# Side-chain replacements in a minibinder against a CENP-V/GFA domain protein

A leucine on one strand of the target, approached by both helices of the binder, was the most distinctive residue of the modelled site. The target was a CENP-V/GFA domain-containing protein from Alphaproteobacteria, and the binder had 64 residues. Every binding outcome, like every structure, came from prediction rather than measurement.

Target sequence: MAAETTAQHSQTGGCYCGKVRYAITERPLVKGQCHCRACQYMAGGAPQYFLLVPPTGFAWTRGRPASYQRQDVPNSVTRQFCPECGTQLVTRRQDNPAIVVKVGTLDDASRFSPRVAICHAQAQPFHHVPDGVPIFDDLPPG

Starting binder: DKEELKKIRKKMEYYGYPIKINIKILSSGKNMSKENEEFIKEDLKEAVKQYEKAVEELKEFLKQ

Computed backbone of the complex, before any changes:
């Protein structure tokens, strides 16, 4: 039972050079794009396309990422990246245990479709949000 | 048995967060396509299913 479910939702990915790899073995439960300035810096000016994955459904399968956490900003996230090629792979927040996987690092990202756009108050004029996707100026309120 | 309780708590934290986020999106009043709404609901259903499993594990622990 669990093995069948895991196989149906399995995805793999890694950095550009191939030295750091991961597997996702549980269904991502939030799928979106973030337009904040920090994400723009990390994505070369684009929004960051992301999957929210439970930690039990994520594992490093080759190599080890480096970590960066900005120390002069409160509640900053930890960003895990390949120390060899610089590819941004995962973000970990202090306030929740979810793993935020960067869609551009998936081996096959062609089936990704964002369900929500967040931090859009900071979006650039050239950013795109697909039709039918709800747009929030910040995080969803509540 | 302390370790079992910690594992159960972590599962509830893991799945509770996407439950909260998906509810906030669905209850936001934001315009979205019917197709997109259904995809979000399916993710919410899965998160609830996994949360229920953690609750059942807790119930089993409490029977010991």
């Amino acid at each position: 039972m669990a093995a069948e479910t895991t196989a149906q939702h399995s995805q793999t990915g890694g950095c550009y050079c191939g030295k750091v790899r991961y597997a996702i073995t549980e269904r991502p439960l939030v799928k979106g794009q973030c337009h904040c300035r920090a994400c723009q810096y990390m994505a070369g000016g684009a929004p960051q396309y992301f999957l929210l994955v439970p930690p039990t459904g994520f594992a490093w399968t080759r190599g080890r990422p480096a970590s960066y956490q900005r120390q002069d900003v409160p509640n900053s996230v930890t960003r895990q990246f390949c120390p060899e090629c610089g590819t941004q792979l995962v973000t970990r927040r202090q306030d929740n245990p979810a793993i935020v996987v960067k869609v551009g690092t998936l081996d096959d990202a062609s089936r990704f479709s964002p369900r929500v756009a967040i931090c859009h108050a900071q979006a650039q004029p050239f950013h795109h949000v697909p039709d039918g996707v709800p747009i929030f100026d910040d995080l969803p309120p509540g | 048995d302390k370790e079992e309780l910690k594992k159960i708590r972590k599962k509830m934290e893991y799945y509770g967060y996407p439950i909260k986020i998906n509810i906030k999106i669905l209850s936001s009043g934001k315009n979205m396509s019917k197709e997109n709404e259904e995809f979000i609901k399916e993710d919410l259903k899965e998160a609830v299913k996994q949360y229920e499993k953690a609750v059942e594990e807790l119930k089993e622990f409490l029977k010991q």

The binder's first helix ran from the target's P55 and P97, past that leucine, L29, to F136 and the tail at P140 to G142. Its connecting loop followed target G132 to F136, and its second helix returned past target R115, K31 and R27.

Each round altered the template, meaning the best design so far, which was initially the starting binder. All replacements were in the binder, and the residues named as their contacts belong to the target.

## The first helix and the edges of the loop

Round 1 combined Y15Q, Y17S and A47L. Y15 had hydrogen-bonded to E26 and rested on L29 and P54, Y17 had lain against L52 and N96, and A47 had grazed L29. Predicted binding was far weaker, and the binder could not be placed reliably. Removing two aromatic rings may have uncovered the hydrophobic center of the site, although the larger residue at 47 could also have contributed.

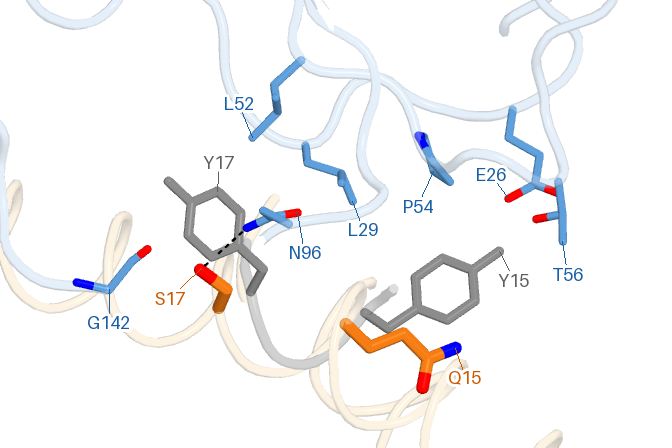
Y17S and Y15Q near target E26, L29, L52 and N96, with old side chains gray, new ones orange and target residues blue. Throughout, dashed lines are the polar contacts of just the one model drawn; the description keeps to bonds found in a majority of the models.

Round 2 introduced Y15H, I25M and S28T. Y15 had spanned E26, L29 and P54, I25 had met V116, F136 and P140, and S28 had touched F136. The result was much weaker predicted binding, with no trustworthy model of the complex. Histidine may have been too short to replace tyrosine, or flexible methionine a poor substitute for branched isoleucine.

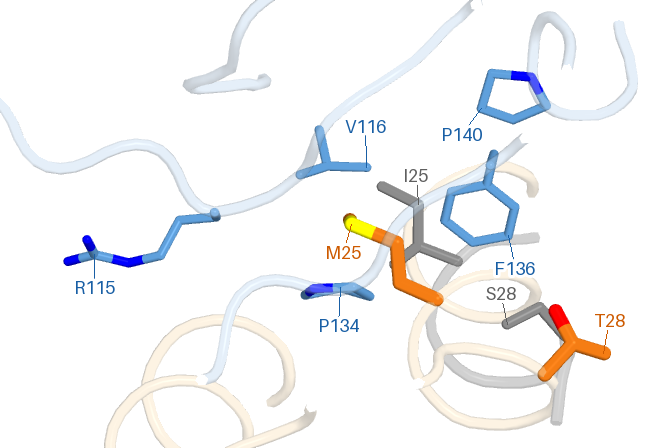
I25M and S28T beside target V116, F136 and P140.

Round 3 paired E13I with N36W. E13 had only skimmed P97, whereas N36 had lain against R115 and hydrogen-bonded to its backbone. Binding was predicted to be far weaker. I13 met N96 and P97, and W36 spread over P114, R115, G132 and V133, bonding to the backbones of D131 and G132 instead. Binder N22 also lost its bond to the L29 backbone, suggesting that the added bulk had shifted the binder.

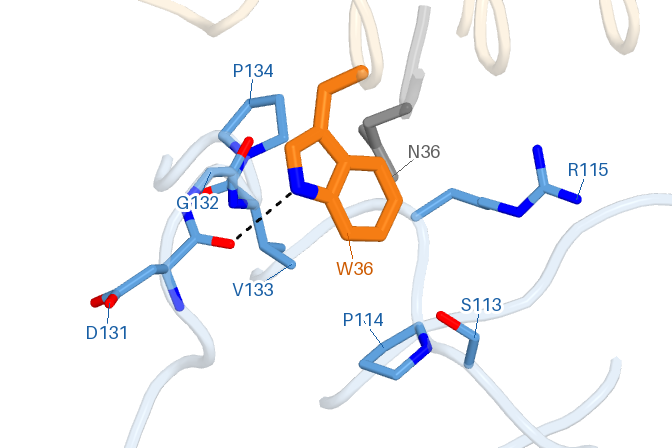
N36W among target R115, D131, G132 and V133.

In round 4, E13K and K24R altered the glutamate at the edge of P97 and the lysine lying along P140 to G142. Predicted binding stayed about the same, and the template was retained. K13 touched P97 and bonded to the D95 backbone, while R24 kept the tail contacts, as might be expected of another long, basic side chain.

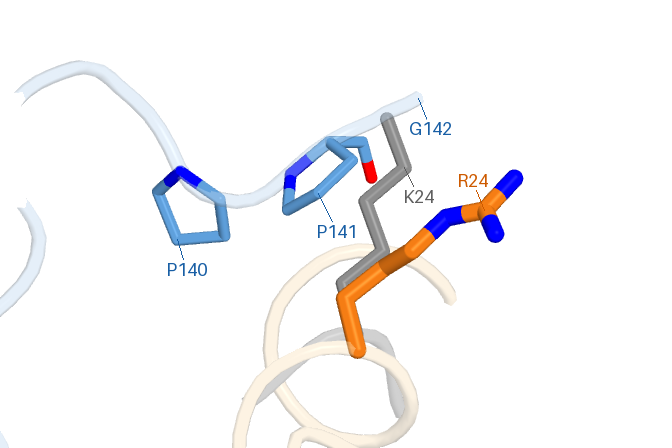
K24R against target P140, P141 and G142.

Round 5 tested Y15W and K30W. Y15 had supplied the bond to E26, and K30 had stretched across P134 and F136 while bonding to the I135 backbone. Modelled binding became far weaker, and no dependable arrangement emerged. Tryptophan may have been too broad for either site, or unable to reproduce the polar contacts.

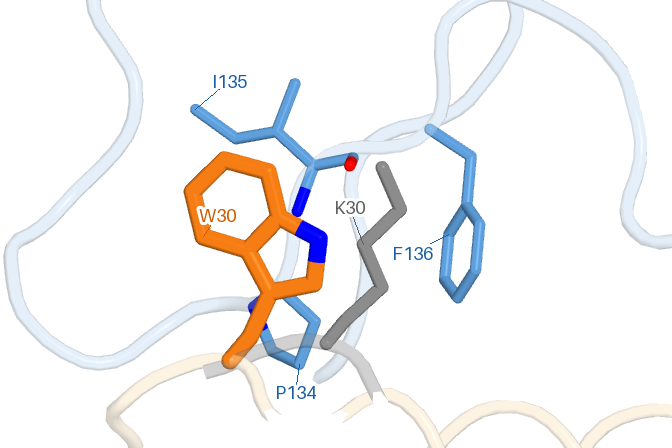
K30W beside target P134, I135 and F136.

Round 6 returned to Y15Q, beside E26, L29 and P54, and added F39I where phenylalanine had leaned on R115. The pair gave much weaker predicted binding. I39 still met R115, but Q15 scarcely reached L29 and lost E26 and P54. Nearby, binder I21 left V30 and N22 lost its bond to L29. These changes pointed to the missing tyrosine as the likelier cause, without isolating it.

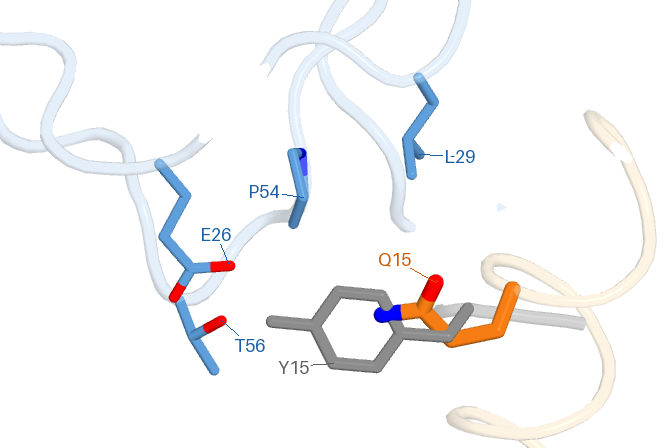
Y15Q near target E26, L29 and P54.

Round 7 comprised P18D, N31S and M32W. P18 had sat on L29, N31 had brushed V133 and P134, and M32 had rested on P134. Predicted binding was again far weaker, and the binder's placement was uncertain. A carboxylate facing leucine would be costly to bury, though the loop replacements offered another possible explanation.

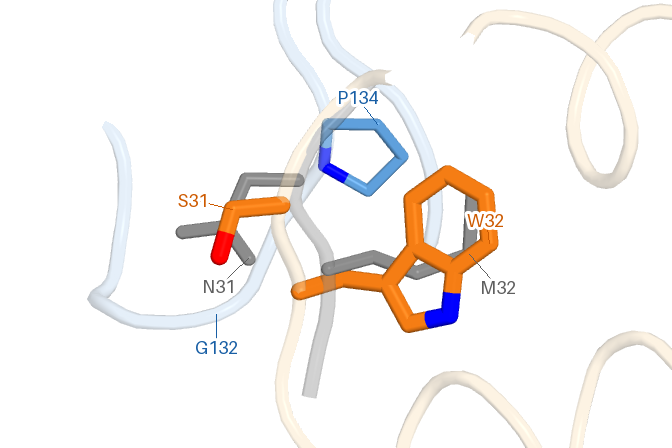
M32W and N31S near target G132 and P134.

## The central strands and the target's tail

Round 8 made I21L and F39L, at residues that had touched V30 and R115, respectively. There was little change in predicted binding, and neither was carried forward. L21 reached P140 as well as V30, L39 stayed on R115, and binder D43 gained a salt bridge to that arginine. Leucine apparently supplied adequate nonpolar surface at both positions.

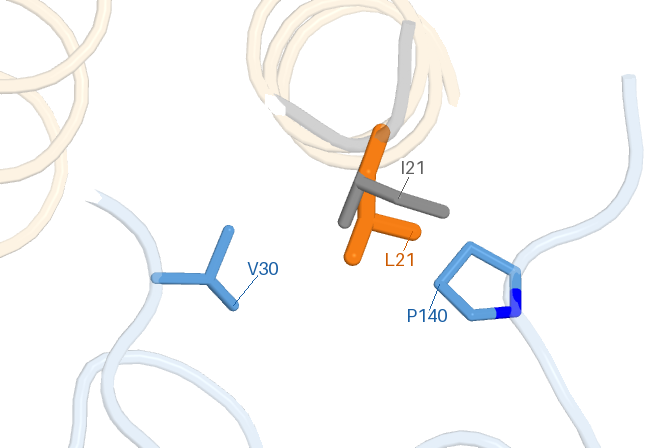
I21L with target V30 and P140.

In round 9, K24I replaced the lysine on P140 to G142, and F39Y the phenylalanine on R115. Computed binding was comparable to that of the template, which remained in place. I24 contacted F136, P140 and P141, Y39 kept R115, and binder K20 picked up G142. The tail therefore seemed not to require a positive charge at 24.

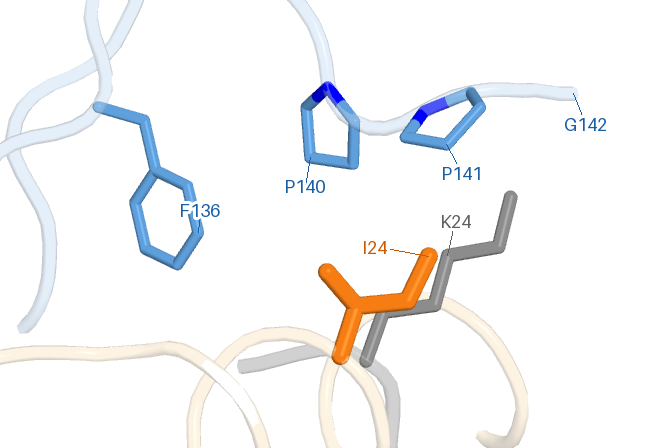
K24I near target F136 and P140 to G142.

Round 10 joined P18A to E42D. P18 had touched L29 from within the first helix, and E42 had made a backbone hydrogen bond with R27. Predicted binding was stronger, and this design became the template. A18 retained L29, while D42 formed a salt bridge with R27. Binder Y14 now lay against L52 and bonded to the L29 backbone, and K11 reached T56. Proline lacks the amide hydrogen that a regular helix uses, so its removal may have let Y14 seat more closely, although the two replacements were not tested separately.

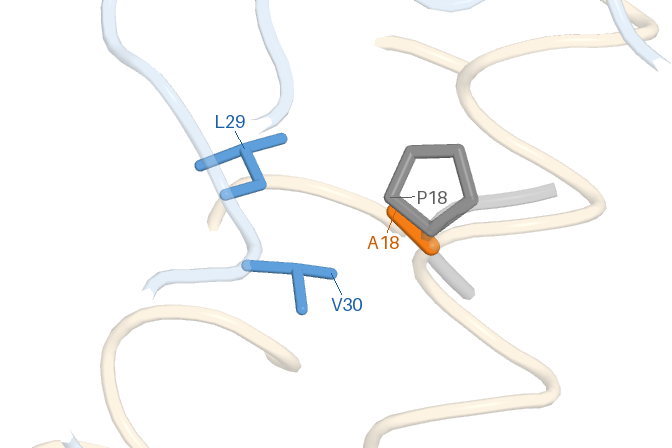
P18A beside target L29 and V30.

Round 11 applied A18M, K24F and A47M to the new template, in which A18 touched L29, K24 grazed P140 and A47 grazed L29. Far weaker binding was predicted. M18 moved onto V30 and L52, F24 covered F136, P140 and P141, and M47 reached L29. Binder Y14, however, lost both its contact and its hydrogen bond with L29, suggesting that the methionines had crowded it away.

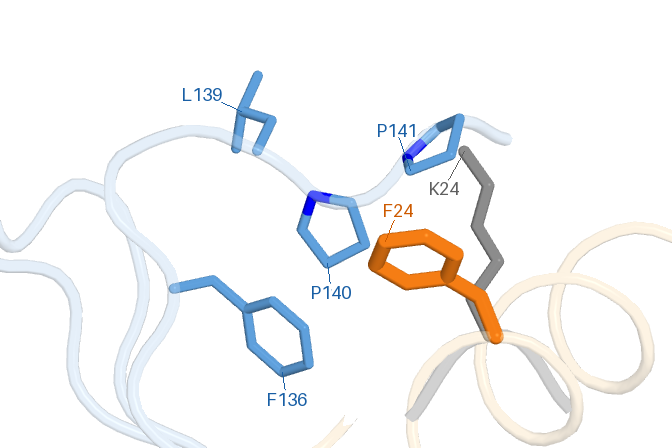
K24F against target F136, P140 and P141.

## The surface around target R27 and L29

Round 12 brought F39Q and E46A. F39 had rested on R115, and E46 on R27 and L29. This combination weakened predicted binding. Q39 added a hydrogen bond to R115, but A46 no longer reached L29, and binder Y14 lost its bonds to the L29 and L52 backbones. A new, probably exposed hydrogen bond appeared not to repay the looser fit at the center.

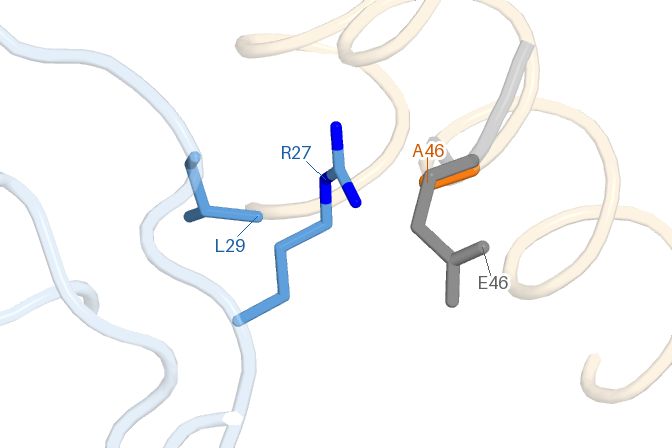
E46A near target R27 and L29.

Round 13 combined Y17F, A18T and E46D. Y17 had contacted L52 and N96, A18 had met L29, and E46 had spanned R27 and L29. Predicted binding was essentially unchanged, so the template stood. All three kept those partners, with T18 adding V30 and D46 approaching the like-charged target E4. The hydroxyl of Y17 thus seemed dispensable. Binder D42 lost its salt bridge to R27, hinting that this bridge was not essential either.

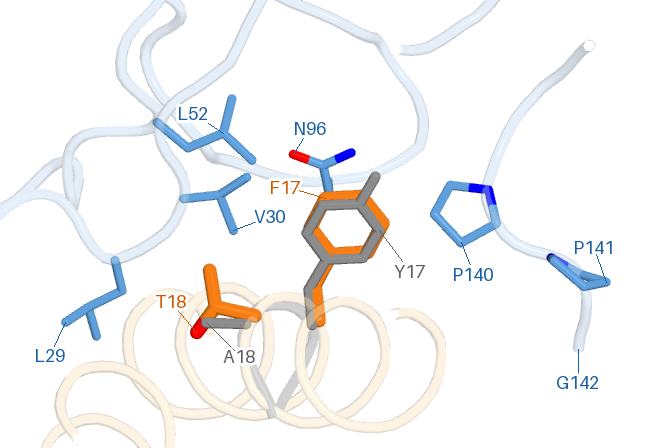
Y17F and A18T near target L29, V30, L52 and N96.

Round 14 introduced valines through Y14V, E46V and A47V. Y14 had bonded to the L29 and L52 backbones while nestled among L29, L52 to P55 and A98. E46 had touched R27 and L29, and A47 had skimmed L29. The design was much weaker in predicted binding. V14 touched only P54, P55 and P97, V46 lost L29, and V47 gained nothing. Valine presumably lacked the reach and hydroxyl needed at 14.

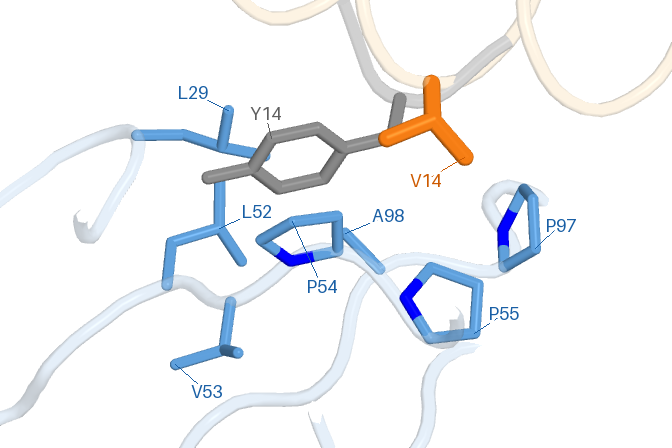
Y14V among target L29, L52, P54, P55 and P97.

Round 15 placed Y14V, at that same site between L29 and L52, alongside I21L and N36D. I21 had touched V30, and N36 had bonded to the R115 backbone. Here too, predicted binding was far weaker. V14 reached L29 but made neither backbone bond, L21 added P140, and D36 exchanged its hydrogen bond for a salt bridge with R115. Since I21L had been tolerated earlier, the loss of hydrogen-bond donors at 14 and 36 was the more plausible cause.

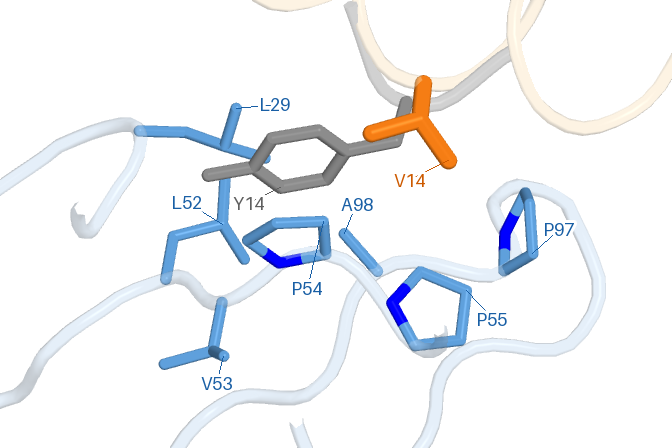
Y14V with target L29, L52 to P55, P97 and A98.

## The proline-rich rims and target R115

Round 16 tested K10Y, E13L and M32S. K10 and E13 had both met P97, and M32 had met P134. Modelled binding held roughly level, and the replacements were not kept. Y10 added P55, while L13 and S32 preserved the existing contacts. These positions were probably peripheral enough to accept quite different side chains.

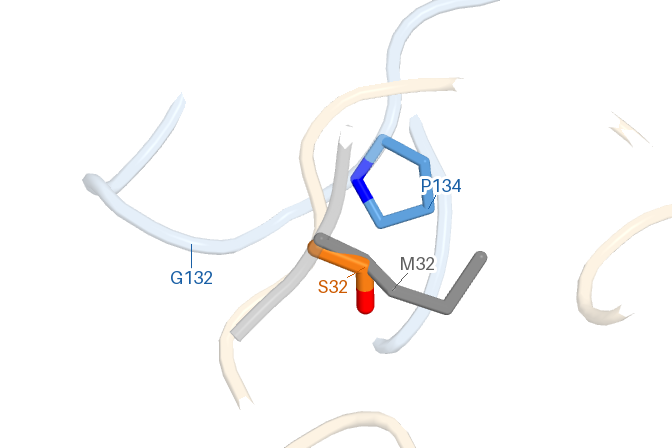
M32S beside target G132 and P134.

Round 17 comprised K10L, K11R and F39L, where the old residues had touched P97, T56 and R115, respectively. Stronger binding was predicted, and all three passed into the template. L10 spanned P55 and P97, R11 and L39 kept their partners, and binder A18 drew away from L29. Leucine may have suited the proline rings while favoring the helix. However, Y10 had also reached both prolines without a gain, so the contacts did not fully explain the result.

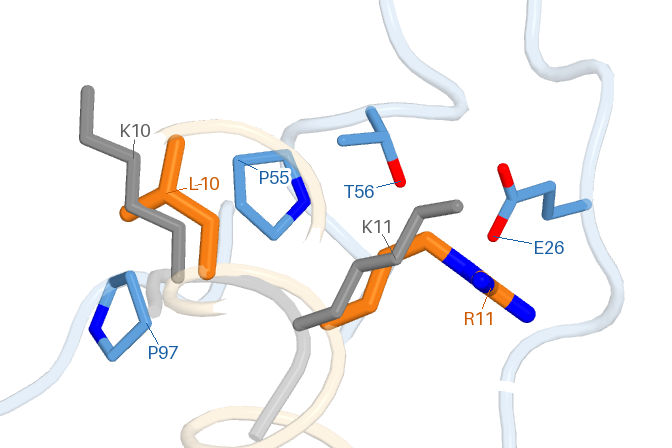
K10L and K11R near target E26, P55, T56 and P97.

Round 18 made L10Y, I21A and K24L. L10 had covered P55 and P97, I21 had rested on V30, and K24 had followed P140 to G142. Predicted binding came out weaker. Y10 kept only P55, A21 hardly reached V30, and L24 lost G142, while binder Y14 and Y15 also shed contacts. Tyrosine at 10 and an aliphatic residue at 24 had been tolerated before, making the shortened side chain at 21 a reasonable suspect.

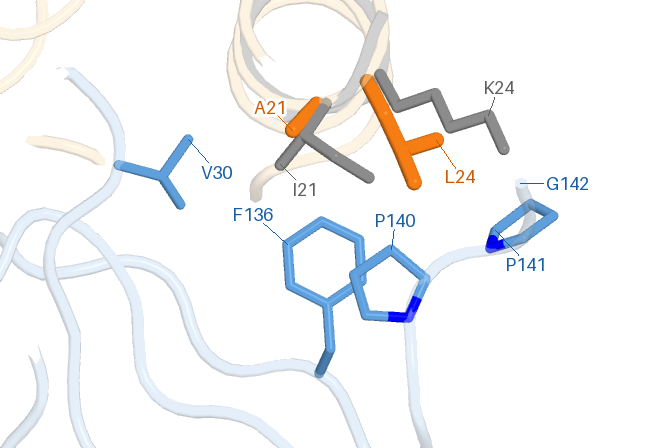
K24L and I21A near target V30, F136 and P140 to G142.

Round 19 combined N36L, I40D and E46M. N36 had bonded to the R115 backbone, I40 had lain against the same arginine, and E46 had touched R27 and L29. Relative to the template, predicted binding was weaker. L36 stayed on R115 without the bond, D40 formed a salt bridge to it, and M46 kept only L29. Binder I25 and S28 left F136, and K30 lost its bond to I135, suggesting that the disturbance had spread to the loop end of the interface.

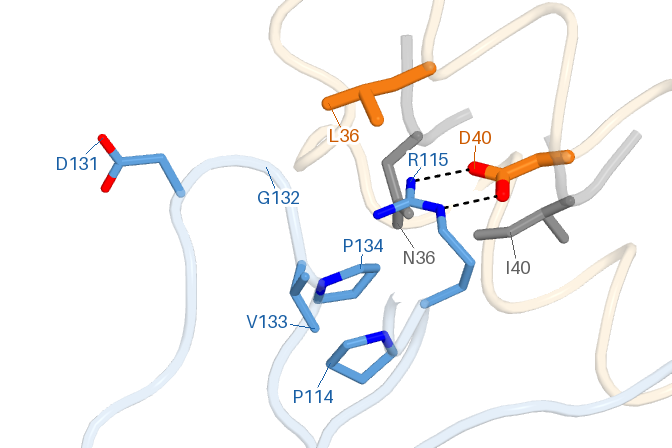
N36L and I40D near target P114, R115 and G132 to P134.

## The whole interface

The best design came from round 17 and carried K10L, K11R, P18A, F39L and E42D. Its interface was modelled with confidence, and its predicted binding was far stronger than that of the starting binder.

Final binder: DKEELKKIRLRMEYYGYAIKINIKILSSGKNMSKENEELIKDDLKEAVKQYEKAVEELKEFLKQ

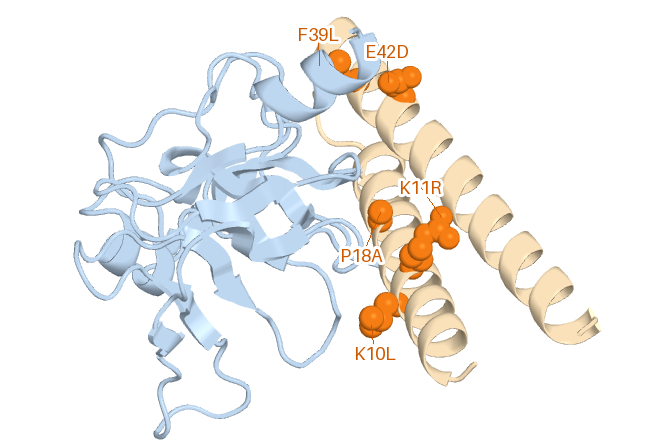
The final complex, with the target pale blue, the binder pale orange and side chains that differ from the start as orange spheres.

The predictions favored a binder that surrounded target L29 without crowding it. Tyrosine suited binder position 14, where it bonded to the L29 and L52 backbones, and position 15, where it reached E26. They were supported by an aromatic ring at 17, a small residue such as alanine at 18, isoleucine or leucine at 21, and alanine at 47. Toward the loop, the favored designs kept I25 on V116 and F136, K30 along P134 to F136, and N36 bonded to the R115 backbone. Hydrophobic residues at 39 and 40 lay against that arginine, and acidic residues at 42, 43 and 46 faced the basic patch around R27. Positions 10, 13, 24 and 32 accepted more variety.

The predictions disfavored designs that replaced Y14, Y15 or N36, put charge or a long side chain at 18, enlarged A47, or brought tryptophan into or beside the loop, although each such change was tested only in combination. Added bulk and new salt bridges to R115 did not rescue predicted binding in designs that had lost hydrogen bonds to the target's backbone.